User: Which surface of the target, an ABM domain-containing protein from a marine metagenome, does this nanobody cover?

Target: MKYAVMTTWKHTTPIDWDDMKATITGLPVGTRIQWFEINEHNHGSFGTYASQEVYEDFKATIAAYRKEQIGSREIEMTMEAVGPIHVDVEN

Starting nanobody: EVQLVESGGGVVQPGGSLRLSCVASRITRRLNLMAWYRQTPGNQRDWLATILSSDFTIYADSVKGRFTVSRDNAKNTVYLQMNSLRPEDTALYYCRDLTYGYWGQGTLVTVSS

This is the structural model for those sequences.
């Protein structure tokens, strides 16, 4: 069953979106993650994963990326919501 | 069909070095999202490092500064260079294709005097 993950983050240094685009160049099969700007010091992500197992296997990589690239600039997760996707409608 | 085979494990003294290799066979596409894990008896596999298709590398705190992951796309091979080895690094080491979820069979590293 597909799995949804939503997060928001607060940070002292603005995200370098060009660096993120150049660095994160591949995801597990059936995974889509969108990173978006909220303001200069806050960003979020929407993620869908093929399963909870796929998310659990990949989250260590993404967490470490944030810590190394962004978290050295003081970063904190402000919200996380996760769960199975029961309804998936698309045009 | 993709098969991942690790090699380069063995017995080494504390402070020593080893280089592990992970060769992907029967692959028709570039290796993309590759990672290394290790496992001690009775425990879950621990994530160590990931290399992205951009060659960006990410490490667990426990190995940062001692281990280096690299890739040779021409050989469909991912490496783990392990330096300053400690007895607590003794484990079965696995590579994983995170794109498709495939595991290798593992290679044993023993660090003892």
């Amino acid at each position: 069953m597909k799995y949804a993950v939503m997060t928001t983050w607060k940070h002292t240094t603005p995200i370098d979106w060009d660096d993120m685009k150049a660095t994160i160049t591949g995801l597990p099969v059936g995974t889509r993650i969108q990173w978006f700007e909220i303001n200069e010091h806050n960003h979020g992500s929407f993620g869908t994963y093929a399963s909870q197992e796929v998310y659990e296997d990949f989250k260590a990589t993404i967490a470490a990326y944030r810590k190394e690239q962004i978290g050295s600039r003081e970063i904190e997760m402000t919200m996380e919501a996760v769960g199975p996707i029961h309804v998936d409608v698309e045009n | 069909e993709v098969q991942l085979v690790e090699s380069g494990g063995g017995v080494v003294q504390p402070g020593g070095s080893l280089r592990l290799s992970c060769v992907a066979s029967r692959i028709t596409r570039r290796l993309n999202l590759m990672a290394w894990y290790r496992q001690t008896p009775g425990n879950q596999r621990d994530w160590l490092a990931t290399i992205l298709s951009s060659d960006f590398t990410i490490y667990a705190d426990s190995v940062k500064g001692r281990f280096t992951v690299s890739r040779d796309n021409a050989k469909n091979t991912v490496y783990l260079q392990m330096n300053s080895l400690r007895p607590e690094d003794t484990a079965l080491y696995y590579c994983r294709d995170l794109t498709y979820g495939y595991w290798g069979q593992g290679t044993l590293v023993t660090v003892s005097s």

Reply: It covers a mostly loop stretch from target Thr23 to Val29 and a helical face from Asp57 to about Gln69. Numbering is sequential along each chain, with no antibody scheme. All structures and effects here come from comparing computed models, not from measurements. Each mutant is judged against the template, the best design so far.

User: Binder Leu33, in CDR1, touches target Leu27, Pro28 and Phe58, while binder Phe56, in CDR2, touches target Thr23, Tyr65 and Gln69. Would Leu33Ile with Phe56Arg be a stronger or weaker candidate?

Reply: Far weaker, the prediction suggests. No reliable pose emerges, so there are no new contacts to read, and neither substitution can be blamed individually.

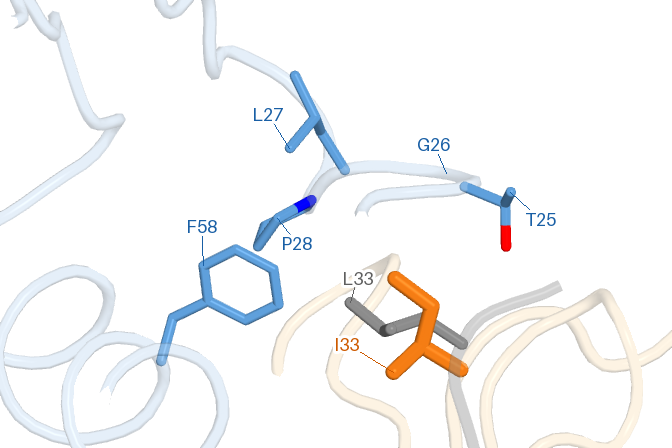
Leu33Ile near target Leu27, Pro28 and Phe58, with the old side chain gray, the new one orange and target residues blue. Here and below, any dashes link polar atoms that lie close in one sampled model; the text counts only contacts that most of the models share.

User: Binder Tyr59, in CDR2, only grazes target Ala64. Does Tyr59Phe bind less well than the template?

Reply: Yes, it is predicted to bind less well. Phe59 still grazes Ala64, while binder Phe56 loses target Gln69. The missing hydroxyl may help position CDR2, but the contacts offer no clear explanation.

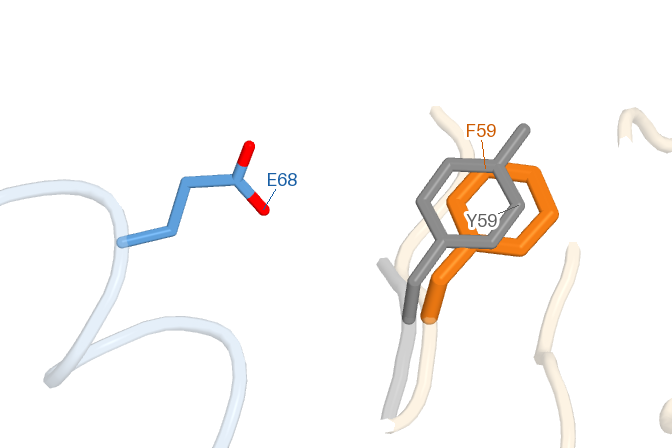
Tyr59Phe with target Glu68.

User: Should Leu33Ile alone, at the contact with target Leu27, Pro28 and Phe58, count as a gain of binding?

Reply: No, it loses binding in the model. Ile33 keeps Leu27 and Phe58 but trades Pro28 for Gly26. Isoleucine branches closer to the backbone, which probably fits this hydrophobic patch less well.

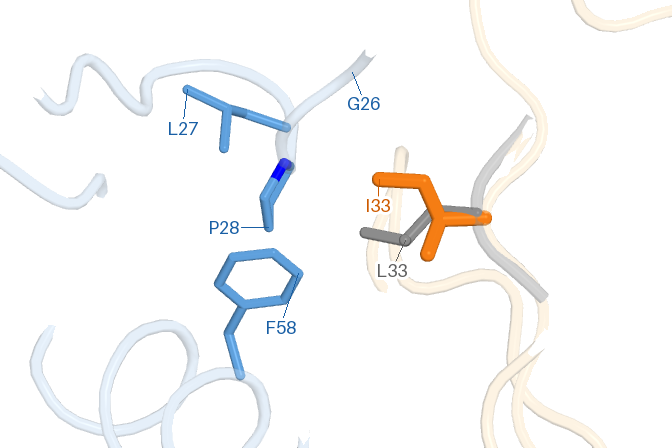
Leu33Ile among target Gly26, Leu27, Pro28 and Phe58.

User: Binder Ser53, in CDR2, hydrogen-bonds to target Thr25, including its backbone. Does Ser53Gly improve recognition?

Reply: No, predicted recognition worsens greatly, and the complex has no dependable pose. Glycine removes the hydroxyl and adds flexibility, either of which could loosen the hold on Thr25.

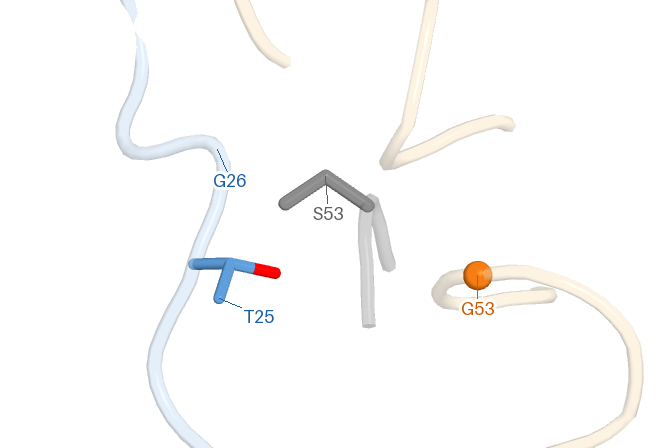
Ser53Gly beside target Thr25 and Gly26.

User: Binder Leu98, in CDR3, brushes target Pro28, Asp57 and Thr61. Does Leu98Asn make the binder stick better?

Reply: No, computed binding is much worse, with no trustworthy placement. Despite the light contacts, this spot may need a nonpolar side chain, since burying an amide without partners is costly.

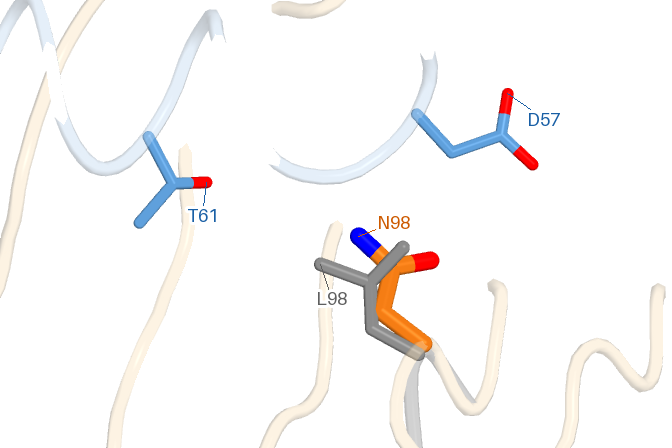
Leu98Asn laid onto the earlier design's pose, near target Asp57 and Thr61.

User: Would Phe56His, replacing the binder ring against target Thr23, Tyr65 and Gln69, make a stronger or weaker candidate?

Reply: Stronger, by prediction, and it becomes the template. His56 keeps Thr23, gives up Tyr65 and Gln69, and hydrogen-bonds to target Glu68, which loses its salt bridge to binder Lys64. A polar ring seems to suit this spot, offering both packing and a hydrogen bond.

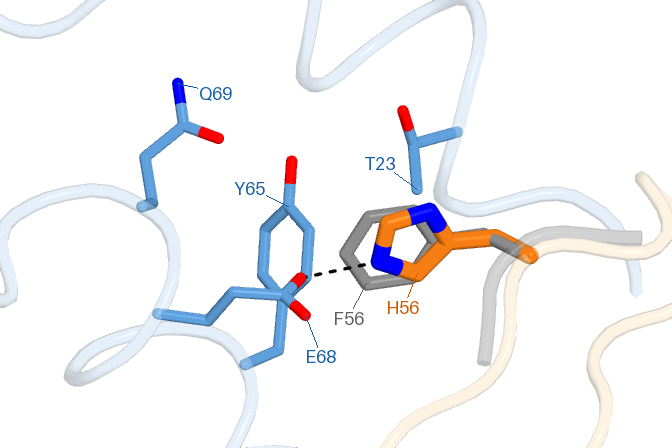
Phe56His among target Thr23, Tyr65, Glu68 and Gln69.

User: Binder Leu33 still rests against target Leu27, Pro28 and Phe58. Does Leu33Gln bind less well than the template?

Reply: Yes, far less well in the model. Gln33 touches target Gly26 and hydrogen-bonds to its backbone, but abandons the hydrophobic patch. The new bond apparently cannot repay that loss.

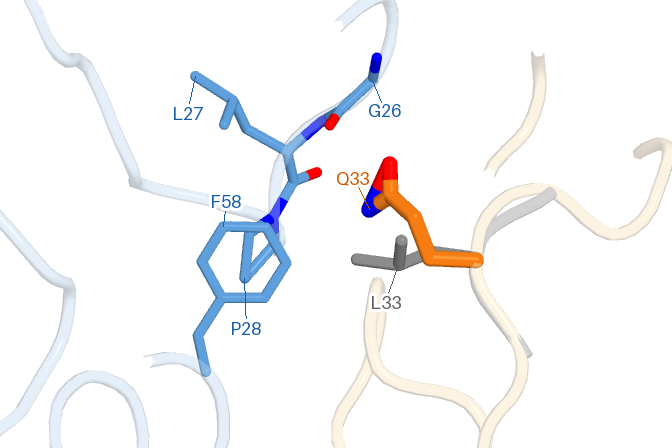
Leu33Gln near target Gly26, Leu27, Pro28 and Phe58.

User: Binder Leu52, in CDR2, contacts target Thr23, and binder Leu98 skims target Pro28, Asp57, Phe58 and Thr61. Is Leu52Phe with Leu98Met a gain-of-binding mutant?

Reply: Yes, it gains predicted binding, and both substitutions enter the template. Phe52 reaches target Thr23, Ile24 and Thr61, while Met98 settles against Phe58. Binder Ser54 also adds hydrogen bonds to target Thr25 and the Ala22 backbone. The larger ring and flexible methionine plausibly fill space better, though their contributions cannot be separated.

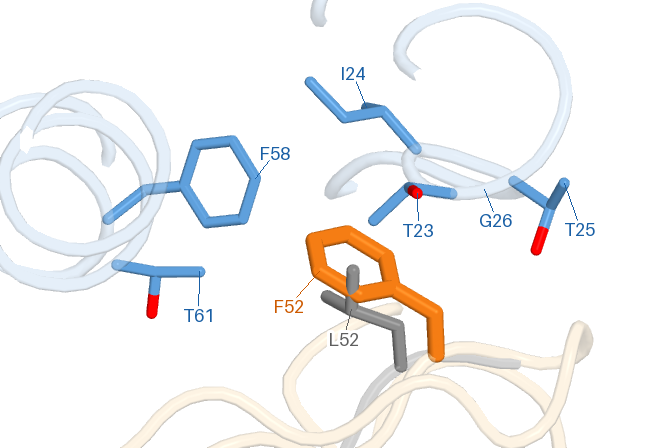
Leu52Phe with target Thr23, Ile24 and Thr61.

User: In the binder's CDR2, Thr57 lightly meets target Glu68, and Ile58 lies against target Ala64 and Tyr65. Does Thr57His with Ile58Arg improve recognition?

Reply: No, modelled recognition is much poorer, and no convincing pose forms. A long, charged arginine may be unwelcome on that nonpolar part of the helix, but the histidine could also be responsible.

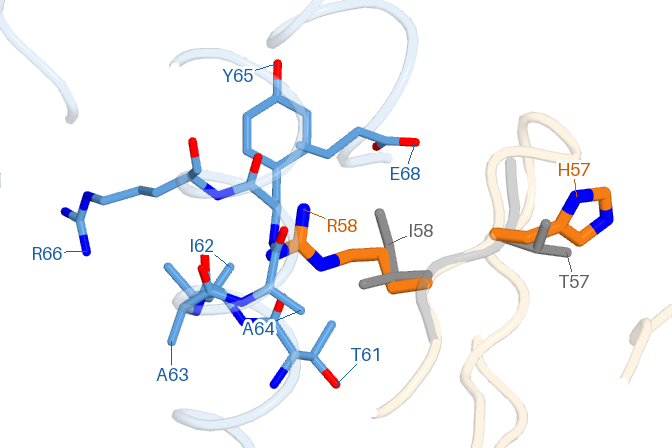
Ile58Arg and Thr57His laid onto the earlier design's pose, near target Ala64, Tyr65 and Glu68.

User: On the current template, does Leu33Ile, again at target Leu27, Pro28 and Phe58, help the binder stick?

Reply: No, expected binding drops sharply. Ile33 again swaps Pro28 for Gly26. Binder Phe52, Ser53 and Ile58 pick up target Tyr65, Thr25 and Thr61, respectively, but Phe52 loses Ile24, and binder Ser54 loses its bonds to the Ala22 and Thr23 backbone. The misfit seems to spread into CDR2.

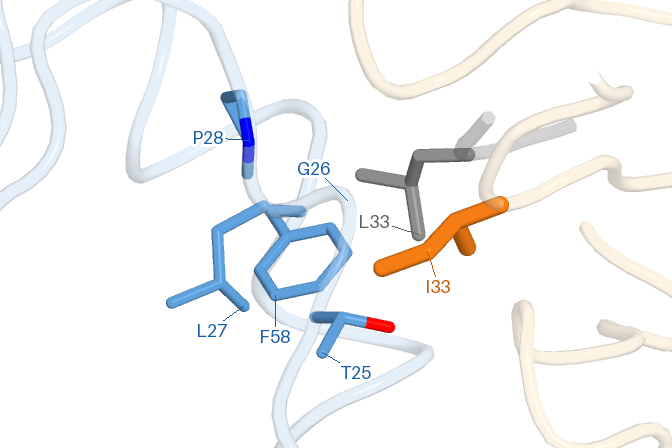
Leu33Ile with target Thr25, Gly26, Leu27, Pro28 and Phe58.

User: Binder Arg96, in CDR3, leans on target Asp57 and forms a salt bridge with it. Would Arg96Tyr be stronger or weaker?

Reply: Much weaker, the computation indicates, with no credible pose. Tyrosine cannot replace the positive charge, which likely leaves Asp57 without a good partner.

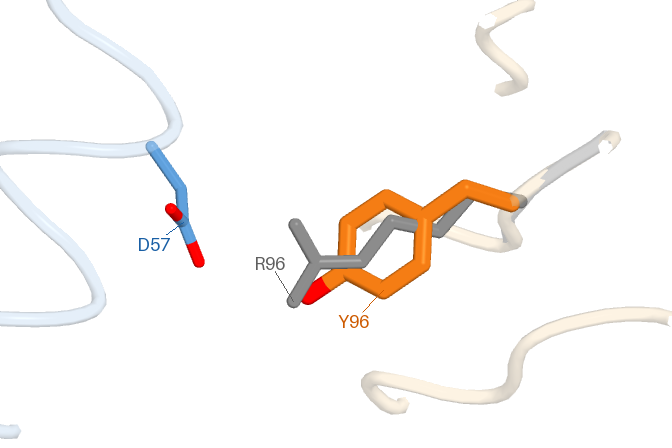
Arg96Tyr laid onto the earlier design's pose, beside target Asp57.

User: Binder Ile58 sits on target Ala64 and Tyr65. Does Ile58Leu bind less well than the template?

Reply: No, it is predicted to bind better and is carried forward. Leu58 keeps both contacts and adds target Thr61 and Glu68. Branching farther from the backbone probably lets it spread along the helix while staying nonpolar.

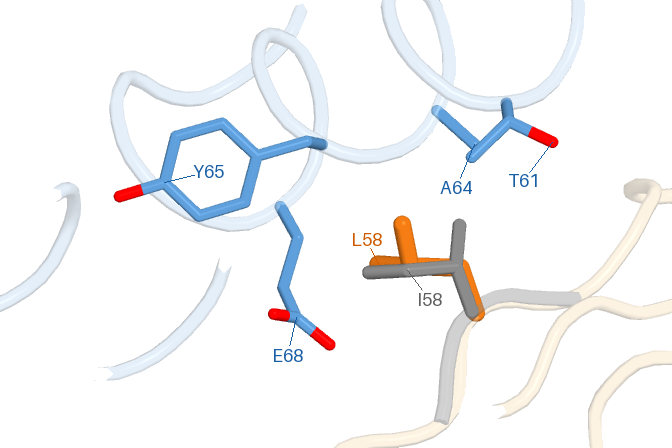
Ile58Leu against target Thr61, Ala64, Tyr65 and Glu68.

User: Binder Ser54, in CDR2, hydrogen-bonds to target Thr25 and the Thr23 backbone, and binder Arg96 pairs with target Asp57. Is Ser54Val with Arg96Phe a gain of binding?

Reply: No, the predicted loss is large, and the pose is too uncertain to interpret. A hydroxyl and a charge disappear together. Losing the charge may be enough, judging from Arg96Tyr, but this mutant cannot establish that.

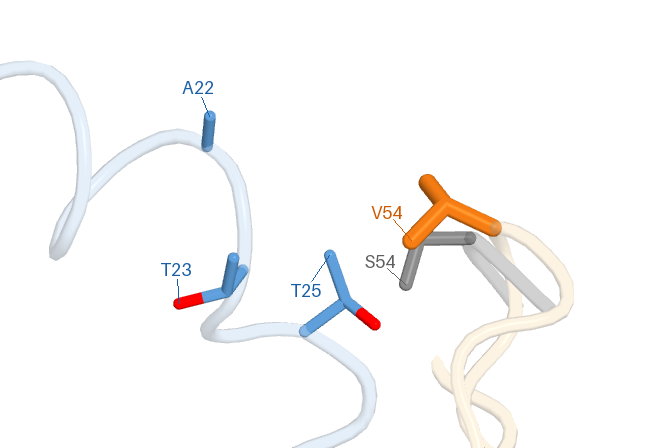
Ser54Val near target Ala22, Thr23 and Thr25.

User: With Leu58 in the template, does Leu33Ile, at the same patch of target Leu27, Pro28 and Phe58, improve recognition?

Reply: No, computed recognition falls steeply. Ile33 once more touches Gly26 in place of Pro28. Binder Thr99 gains contact and a hydrogen bond with Gly26, but binder Phe52 loses target Ile24 and binder Ser53 loses backbone bonds with target Thr25. Leucine's shape appears to keep the target loop aligned with CDR2.

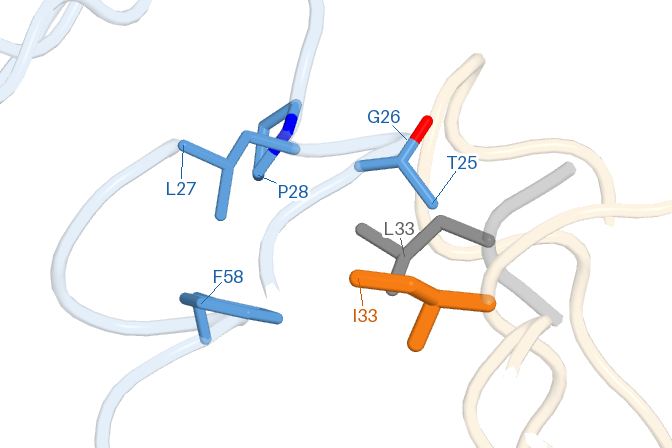
Leu33Ile beside target Thr25, Gly26, Leu27, Pro28 and Phe58.

User: Binder Thr99, in CDR3, shares a backbone-to-backbone hydrogen bond with target Val29. Does Thr99Tyr make the binder stick better?

Reply: No, predicted binding stays roughly where it was, so the template keeps threonine. Tyr99 preserves the backbone bond and touches Val29, while binder Tyr100 loses that contact. One ring seems simply to stand in for the other.

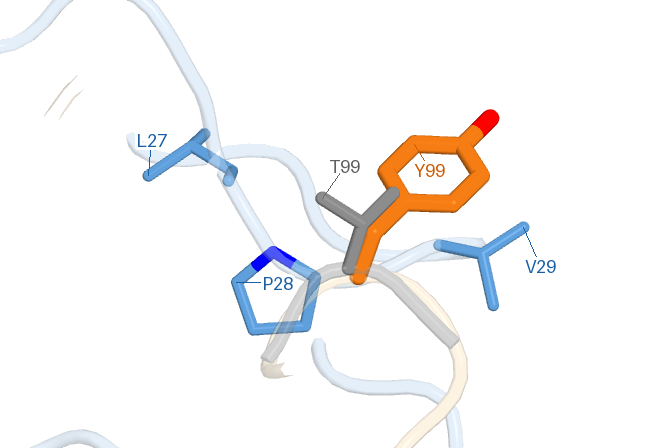
Thr99Tyr near target Leu27, Pro28 and Val29.

User: Would Ser54Val alone, replacing the binder serine bonded to target Thr23 and Thr25, be stronger or weaker?

Reply: Weaker, according to the model. Val54 makes no lasting target contact, although binder Leu33 gains target Gly26 and binder His56 bonds to the Thr23 backbone. Valine presumably cannot replace the hydroxyl at this polar site. The loss is milder than in the double mutant, suggesting that Arg96Phe contributed there.

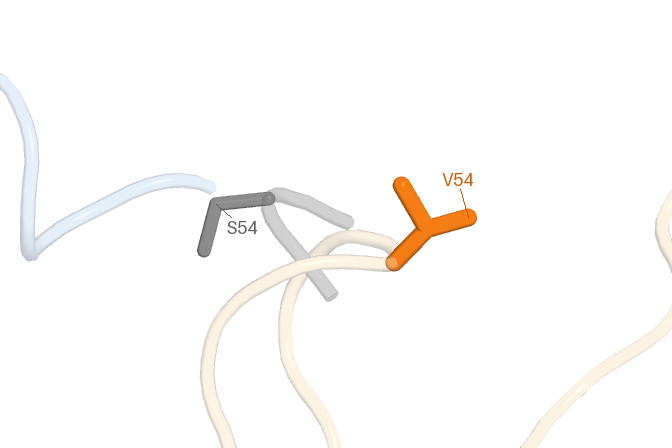
Ser54Val with the old binder laid onto the new pose, and no target residue close enough to be drawn.

User: Binder Tyr100, in CDR3, rests on target Val29. Does Tyr100Phe bind less well than the template?

Reply: No, it is expected to bind about as well, and the template is unchanged. Phe100 keeps the Val29 contact, so the hydroxyl appears dispensable.

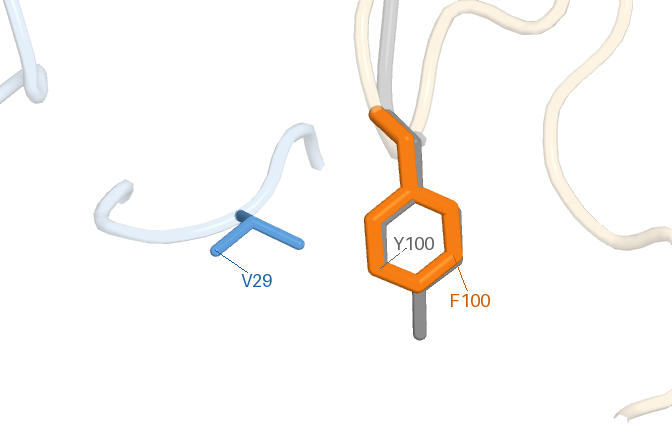
Tyr100Phe beside target Val29.

User: Which design comes out best overall?

Reply: The one carrying Leu52Phe, Phe56His, Ile58Leu and Leu98Met. It is predicted to bind far better than the start, with a confidently modelled interface.

Final nanobody: EVQLVESGGGVVQPGGSLRLSCVASRITRRLNLMAWYRQTPGNQRDWLATIFSSDHTLYADSVKGRFTVSRDNAKNTVYLQMNSLRPEDTALYYCRDMTYGYWGQGTLVTVSS

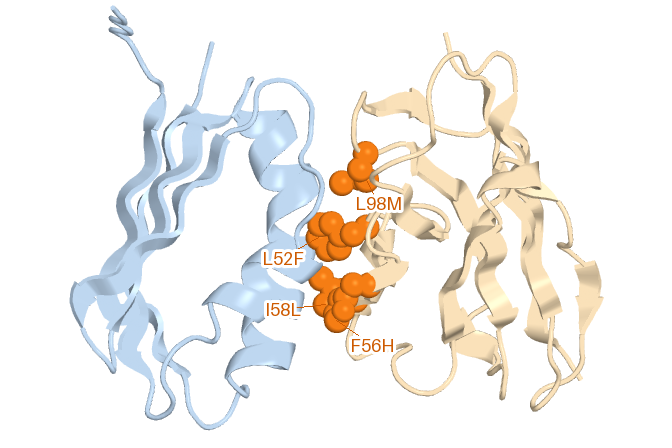
The whole final complex, with the target pale blue, the binder pale orange and side chains that differ from the start as orange spheres.

User: What does this target want from a binder?

Reply: The predictions favor well-fitted nonpolar side chains with specific polar anchors. Binder Leu33 covers target Leu27, Pro28 and Phe58, and binder Leu58 lies along the helix from Thr61 to Glu68. Binder Phe52 and Met98, favored as a pair, meet target Ile24 and Phe58, respectively.

The favored anchors are binder Ser53 and Ser54 at target Thr25, binder His56 at target Glu68, and binder Arg96 at target Asp57. Binder Trp47 and Thr50 also bond to target Thr61, binder Tyr37 to the target Asp57 backbone, and binder Asp61 to target Lys67, though none is varied here. Binder positions 99 and 100, at target Val29, tolerate the aromatic swaps tried without gaining from them.

In the binder, the predictions argue against isoleucine or glutamine at 33, asparagine at 98, removing the hydroxyl at 53, 54 or 59, and trading the charge at 96 for a ring.